# Side-chain changes in a nanobody directed at a nucleotidyltransferase domain

The target is the nucleotidyltransferase domain-containing protein of Desulfofervidus auxilii.

Target sequence: MKQPKEYLPSVRIRFLDRGKILRELKELSLTLKKERQDVISIILFGSLAKGNYTGGSDADIIIIVKHSKKDLVERIFEFRKYFLNCSIPVDVLVYTEEEIKKMQHEGFIDSVMKEGVNLTCL

Starting nanobody, numbered sequentially along the chain: QVQLVESGGGSVQAGGSLRLSCAASGNSGTIAFAGWFRQAPGKEREGVAALRARRGRTYYADSVKGRFTVSLDNAKNTVYLQMNSLKPEDTALYYCAAELSSSPGYPYPGSGSLYWGQGTQVTVSA

A model of the two together, with the target as the first chain:
Amino acid sequence: MKQPKEYLPSVRIRFLDRGKILRELKELSLTLKKERQDVISIILFGSLAKGNYTGGSDADIIIIVKHSKKDLVERIFEFRKYFLNCSIPVDVLVYTEEEIKKMQHEGFIDSVMKEGVNLTCL
Amino acid sequence: QVQLVESGGGSVQAGGSLRLSCAASGNSGTIAFAGWFRQAPGKEREGVAALRARRGRTYYADSVKGRFTVSLDNAKNTVYLQMNSLKPEDTALYYCAAELSSSPGYPYPGSGSLYWGQGTQVTVSA
């Protein structure tokens, strides 16, 4: 039986190989850390991190950097390139440590920190 | 062969509106991620807005939130920037940038190639 879903006749769902995707993301994250000394950690969040993903799911990541003078849009474009070879689409957000501290009790960041998978551990 | 063509720039008085367009050409693939950047003379380039085609997620610089809206027309493979309540400090050369993909939702070799347009001038007079 596939992941629990509302079951009705002839419903077909796509499966992601989460283990394979996590290995891809960790490998890409290690490459990024080698190339960018300002990167502190890279955290997977969203459905893939929580285990409630579908075949159409994206990988959602937050990259935490030591500091940056660039706006969020510039950072997203700068860092997305490191994840282009993942076998599923990757959505990238980039925050500084200081920004994370200021935001950590906001619902979104709180959820990421509680439910996320740190791709730069191990 | 991939070309991004911006249009819609021009001169407007403060408080006015403009809509910028950025069309991706030909069989270059579909826009998967796109954004708008601007640069005024003597200043560093800054990001203005971005859009991820899947799920329609949008991102904005603080200086434009509530005034600018980024959107995508999938059928025309064109990203737009609607700029309202324009201020003289919005005066800049506006560039689009886009990642193109040959199939939405799936990673592809070369799918993350980032392309830039040539820019379109926006001038806002007091």

All structures and binding effects described here are computed predictions, not measurements.

## R55→K

Changing R55 to lysine in the binder's CDR2 leaves predicted binding about the same, and the starting design remains the incumbent. The arginine only grazes target S57, D58 and D60, whereas the lysine forms a salt bridge with D60. Both place a positive charge beside this acidic patch, which may be why they fare alike.

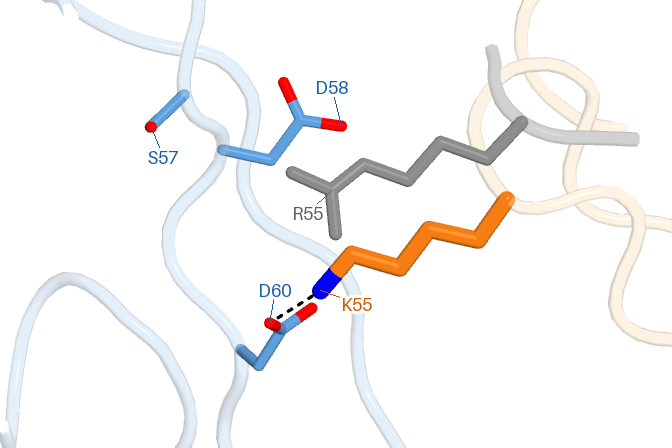
R55→K, with the old side chain in gray, the new one in orange, and target S57, D58 and D60 in blue. Dashes in these pictures mark polar contacts in a single prediction; only those that persist from model to model count as bonds in the text.

## R52→Y

The CDR2 change R52→Y is predicted to strengthen binding, and this variant becomes the incumbent. The arginine forms salt bridges with target D58 and D91 but lies close to the like charge of target R80. The tyrosine rests against target I76, R80 and D91 and hydrogen-bonds to the backbone of V92, plausibly replacing repulsion with a close fit.

Binder R55 takes over the bridges to D58 and D91, while binder Y59 loses its hydrogen bond to D91 and gains contact with target L72.

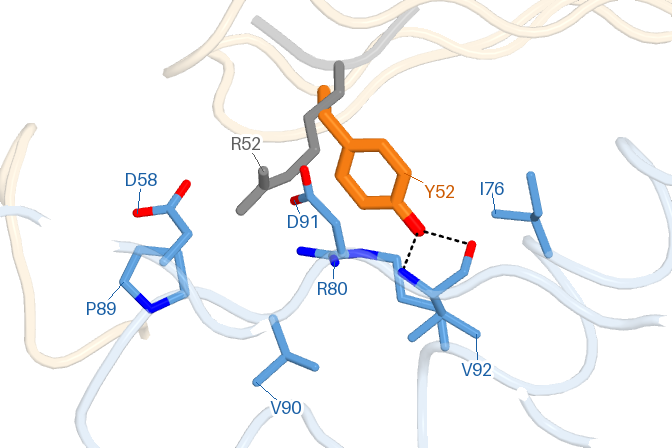
R52→Y among target D58, I76, R80, D91 and V92.

## R55→N

With R55→N, predicted binding is weaker, so the arginine stays. In the incumbent it pairs with target D58, D60 and D91; the shorter, neutral asparagine offers just a hydrogen bond to D91. Elsewhere, binder R54 gains contact with target P89, and binder A61 loses target D71. Lost charge pairing may account for the cost, at least in this sequence background.

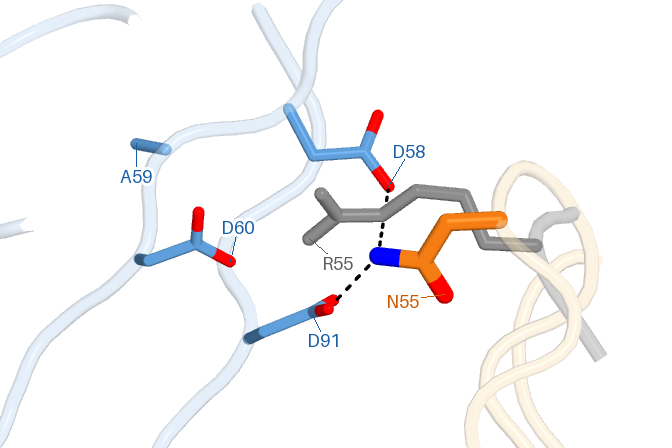
R55→N beside target D58, D60 and D91.

## P107→K

P107→K, in CDR3, has no appreciable predicted effect and is not carried forward. The proline makes only glancing contact with target S87. The lysine lies near target R14, also positive, but any repulsion appears to be tolerated.

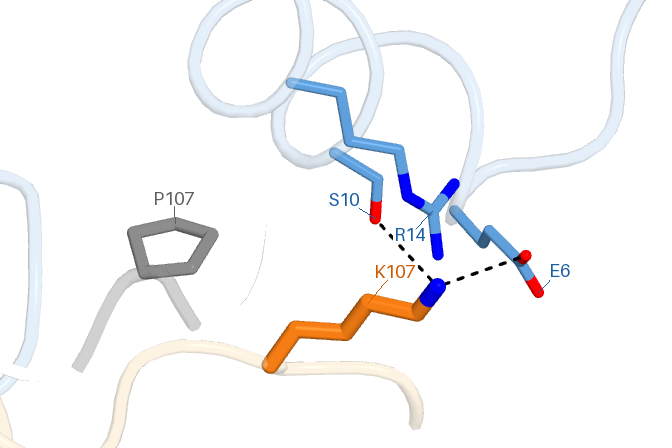
P107→K with target E6, S10 and R14, the old binder superimposed on the new pose.

## E99→Y and Y106→L

The variant combining E99→Y and Y106→L in CDR3 is a poorer predicted binder, and the incumbent stands. Binder Y99 lies against target F77, R80 and L84 but lacks the glutamate's salt bridge to R80. At binder position 106, contact shifts from target P89 to R14. The missing bridge is a plausible cause, although the two changes cannot be separated here.

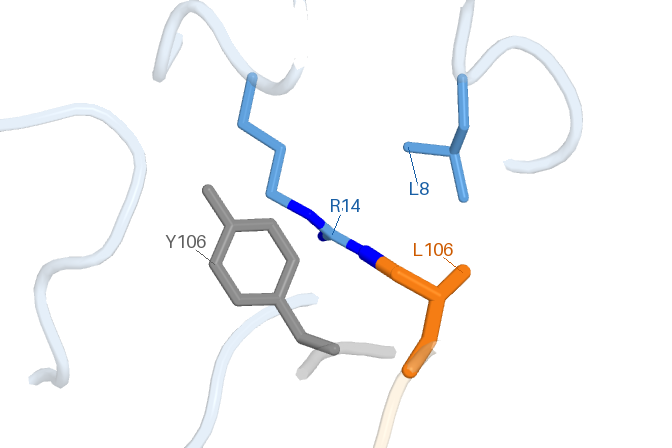
Y106→L with target L8 and R14, the old binder superimposed on the new pose.

## P109→E

The predicted effect of P109→E in CDR3 is positive, making this variant the incumbent. The proline only brushes target L84, and the glutamate has no persistent target contact, so direct interactions do not explain the gain.

Next door, however, binder Y108 gains a main-chain hydrogen bond with target S87 and contact with I88, while binder A61 loses target D71. Because proline restricts the backbone, its removal may let CDR3 settle against this target loop.

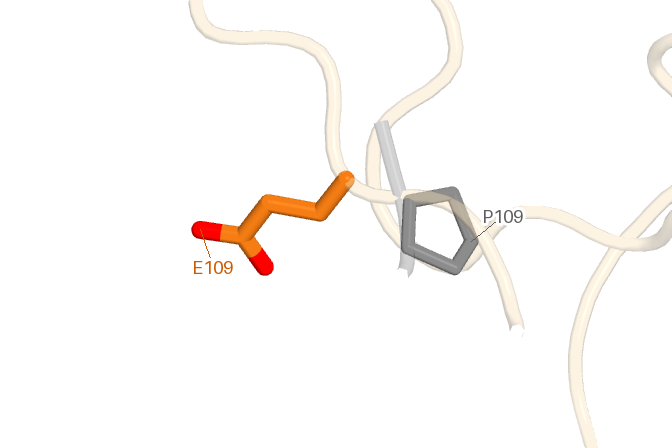
P109→E, with no target residue near enough to be drawn.

## A50→G and R55→E

Together, the CDR2 changes A50→G and R55→E are predicted to weaken binding greatly, and neither is kept. Binder A50 lightly touches target V73 and F77; glycine retains only the faint V73 contact. At position 55, salt bridges to target D58, D60 and D91 give way to a negative charge beside D60 and D91.

Binder Y106 also loses target S87 and I88, though binder A97 gains target F77 and binder G112 forms a backbone hydrogen bond with target L84. Repulsion seems the likeliest cause, but the glycine may contribute.

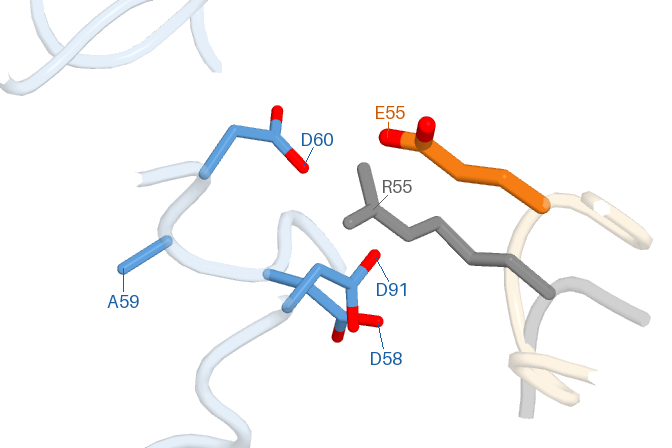
R55→E beside target D58, D60 and D91.

## P107→E

P107→E is predicted to diminish binding and is set aside. In the incumbent, the proline rests against target R14. Glutamate might be expected to pair with that arginine, yet it finds no lasting partner. Binder Y106 loses target S87 and I88, and binder Y108 loses its backbone bond to S87, suggesting that the proline supports the loop arrangement present since P109→E.

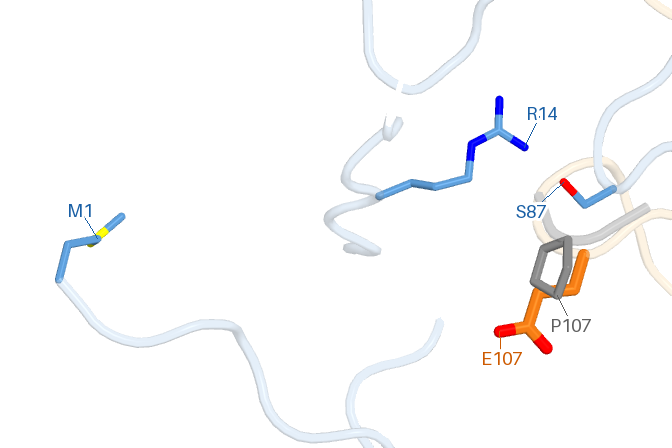
P107→E with target M1, R14 and S87.

## E99→W

E99→W alone gives a poorer predicted binder, leaving the incumbent in place. The tryptophan reaches target L84 but forfeits the salt bridge to R80. Binder F37 and A50 gain contact with target V73, and binder A97 with target F77. Against this, binder G47 loses a backbone hydrogen bond to target E74, and binder Y106 loses target S87 and I88. Aromatic bulk appears to be a poor substitute for charge pairing here.

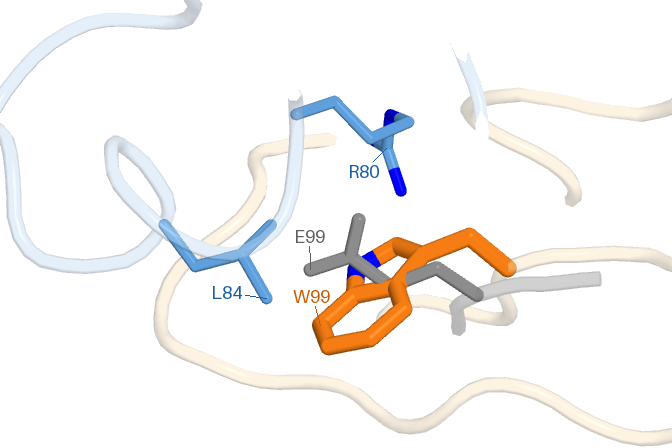
E99→W beside target R80 and L84.

## F33→L and R55→S

With F33→L in CDR1 and R55→S in CDR2, predicted binding is stronger, and both changes enter the incumbent. Leucine keeps the phenylalanine's contacts with target I76, F77 and R80. Serine trades the arginine's salt bridges for a hydrogen bond to target D91. Binder F37 and A50 now meet target V73 and binder A97 meets target F77, while binder G47 loses its bond to target E74.

The smaller leucine may let its neighbours close around the target helix. Since asparagine at 55 also bonds to D91 yet fares worse, that bond alone is unlikely to explain the gain, but neither change is tested separately.

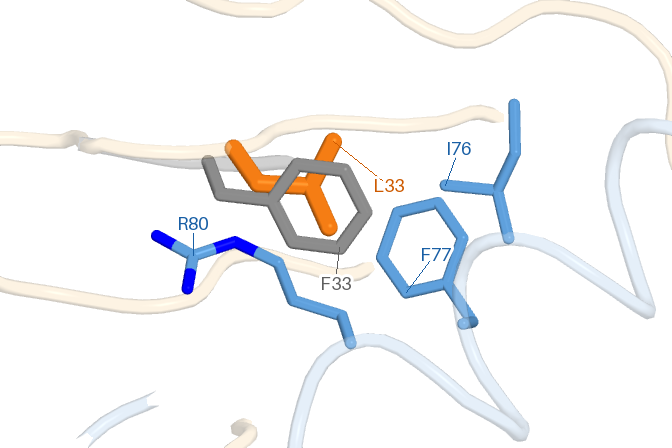
F33→L against target I76, F77 and R80.

## Y52→V and G105→Y

Pairing Y52→V in CDR2 with G105→Y in CDR3 has a negative predicted effect, and both are dropped. The tyrosine at 52 fits against target I76, R80, D91 and V92 and bonds to the V92 backbone; valine scarcely reaches R80 and D91. Binder S55 also loses its bond to D91. Binder G105 skims target R14, whereas Y105 holds no stable contact. The losses around position 52 offer the most direct explanation, though not an isolated one.

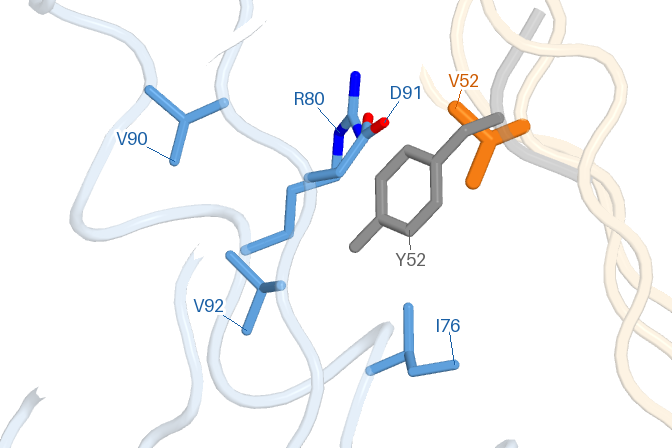
Y52→V among target I76, R80, D91 and V92.

## L33→F and A34→I

The CDR1 changes L33→F and A34→I are predicted to weaken binding, so the incumbent is retained. Phenylalanine touches target I76 and R80 but loses the leucine's contact with F77. Binder A34 grazes F77, while isoleucine has no consistent target partner.

Binder F37, A97 and E99 lose their packing against target V73, F77 and R80, respectively. Binder G47 bonds to target E74 and binder A61 meets target D71, but binder E46 brings a like charge near D71. Either change could be loosening the fit along the helix.

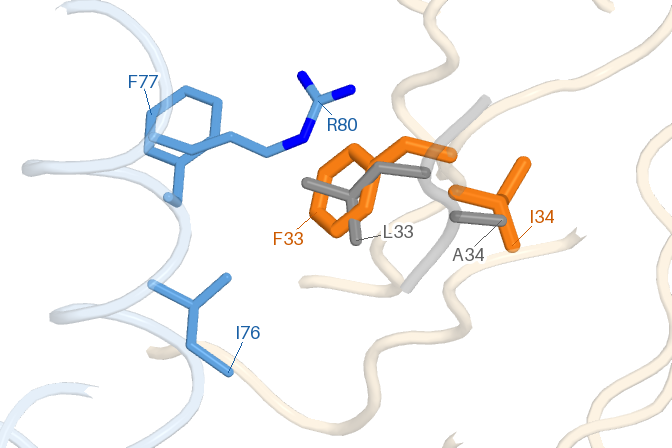
L33→F and A34→I with target I76, F77 and R80.

## G112→V

Predicted binding is essentially unchanged by G112→V in CDR3, and the glycine stays. Valine turns a marginal contact with target L84 into firm packing, but binder E99 loses its own contact with L84. One hydrophobic contact may simply replace another.

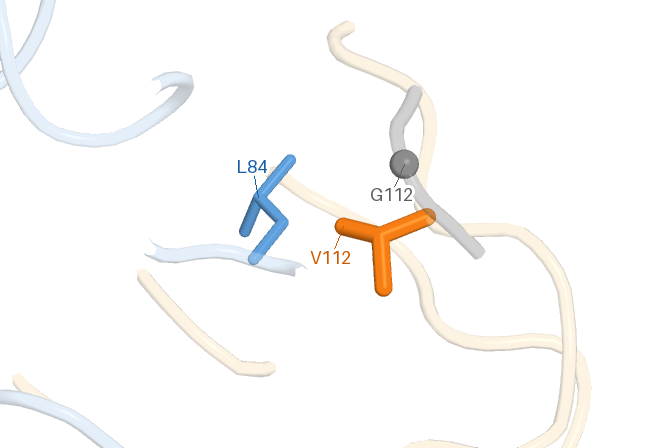
G112→V beside target L84.

## A50→L and E99→V

The variant carrying A50→L in CDR2 and E99→V in CDR3 is a far poorer predicted binder and is discarded. In the incumbent, binder A50 sits against target V73, while binder E99 touches target L84 and pairs with R80. The variant cannot be placed reliably on the target, so its contacts are unknown. Leucine may crowd the helix, and valine cannot form a salt bridge, but their shares in the loss are unresolved.

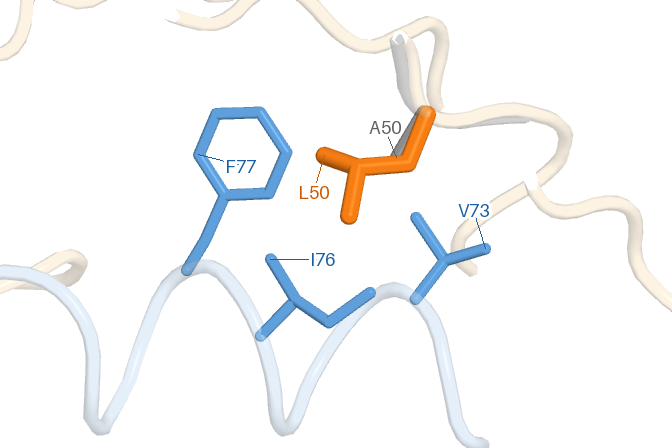
A50→L with target V73, I76 and F77, the variant superimposed on the earlier design's pose.

## G112→A

The predicted effect of G112→A is neutral, and the incumbent holds. Like glycine, alanine only skirts target L84, so the added methyl group seems to contribute little.

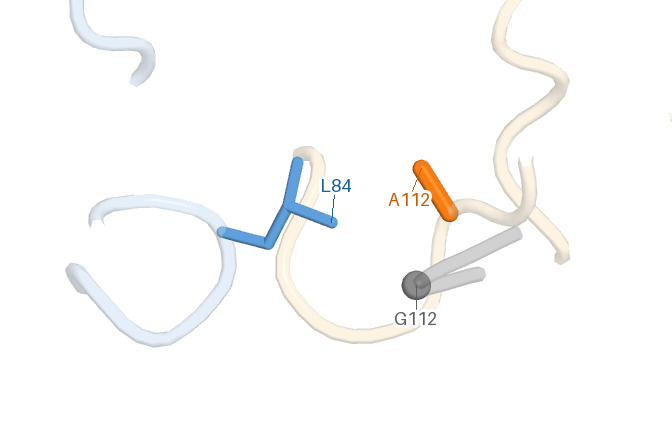
G112→A near target L84.

## G112→S

G112→S leaves predicted binding about level and is not adopted. Serine, like glycine, remains at the fringe of target L84, and binder E99 loses contact with that leucine at no evident cost. Position 112 appears to accept small polar and nonpolar residues alike.

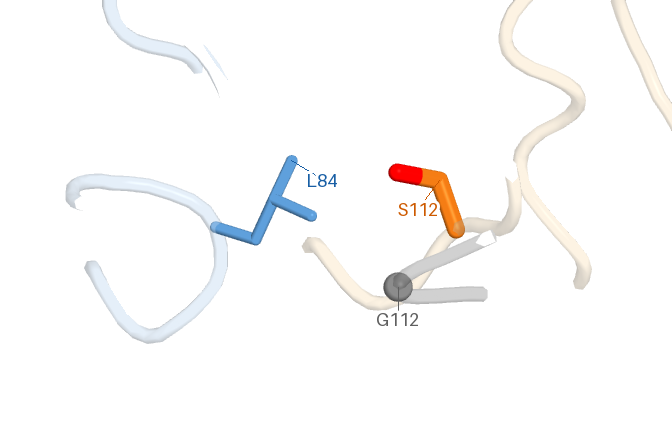
G112→S next to target L84.

## S111→N

The CDR3 change S111→N yields a comparable predicted binder, and the serine is retained. Serine has no sustained target contact, whereas asparagine forms a backbone-to-backbone hydrogen bond with target L84. The contacts do not explain why this bond brings no clear benefit.

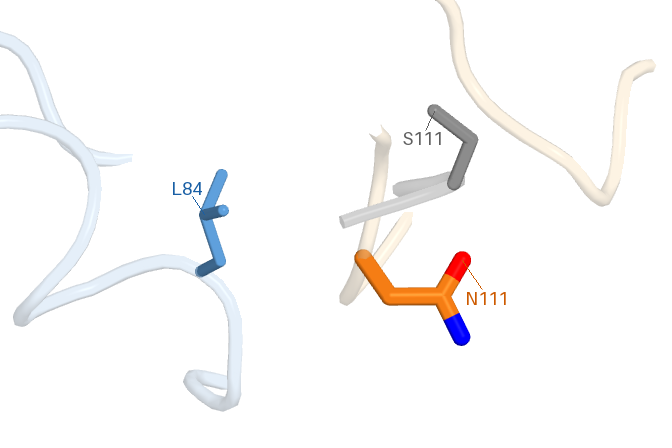
S111→N with target L84, the old binder superimposed on the new pose.

## The design with F33→L, R52→Y, R55→S and P109→E

The best design overall carries these four changes. It is a far better predicted binder than the starting nanobody, and its interface is modelled with confidence.

Final sequence: QVQLVESGGGSVQAGGSLRLSCAASGNSGTIALAGWFRQAPGKEREGVAALYARSGRTYYADSVKGRFTVSLDNAKNTVYLQMNSLKPEDTALYYCAAELSSSPGYPYEGSGSLYWGQGTQVTVSA

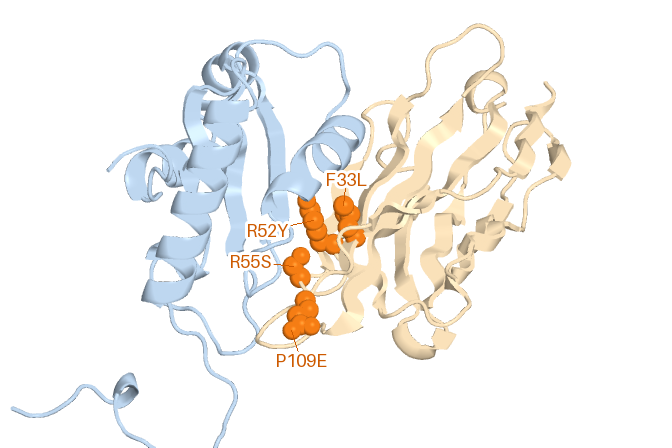
The whole final complex, with the target in pale blue, the binder in pale orange and the changed side chains as orange spheres.

Along the target helix, the predictions favor closely fitted hydrophobic side chains. Binder L33, F37, A50, Y59, A97 and L114 together cover target L72, V73, I76 and F77. Complementary charges flank this patch, with binder R45 pairing with target E74 and binder E99 with target R80.

At the target strand around V92, they favor a tyrosine at binder position 52, able both to pack and to bond with the backbone. Binder R54 and R57 pair with the nearby target acids D58, D60 and D91, and position 55 can be a small polar serine, at least alongside L33. In CDR3, Y106 and Y108 hold the target loop from S87 to P89, with proline retained at 107 and glutamate preferred to proline at 109. The changes tried at 111 and 112 make little difference.

The predictions argue against exchanging the binder's acid at 99 for an aromatic or hydrophobic residue, and against glutamate at 107 or asparagine at 55. On the less direct evidence of paired changes, they also favor keeping alanine at 34 and 50, and avoiding valine at 52 or a negative charge at 55, where it faces the target's acidic patch.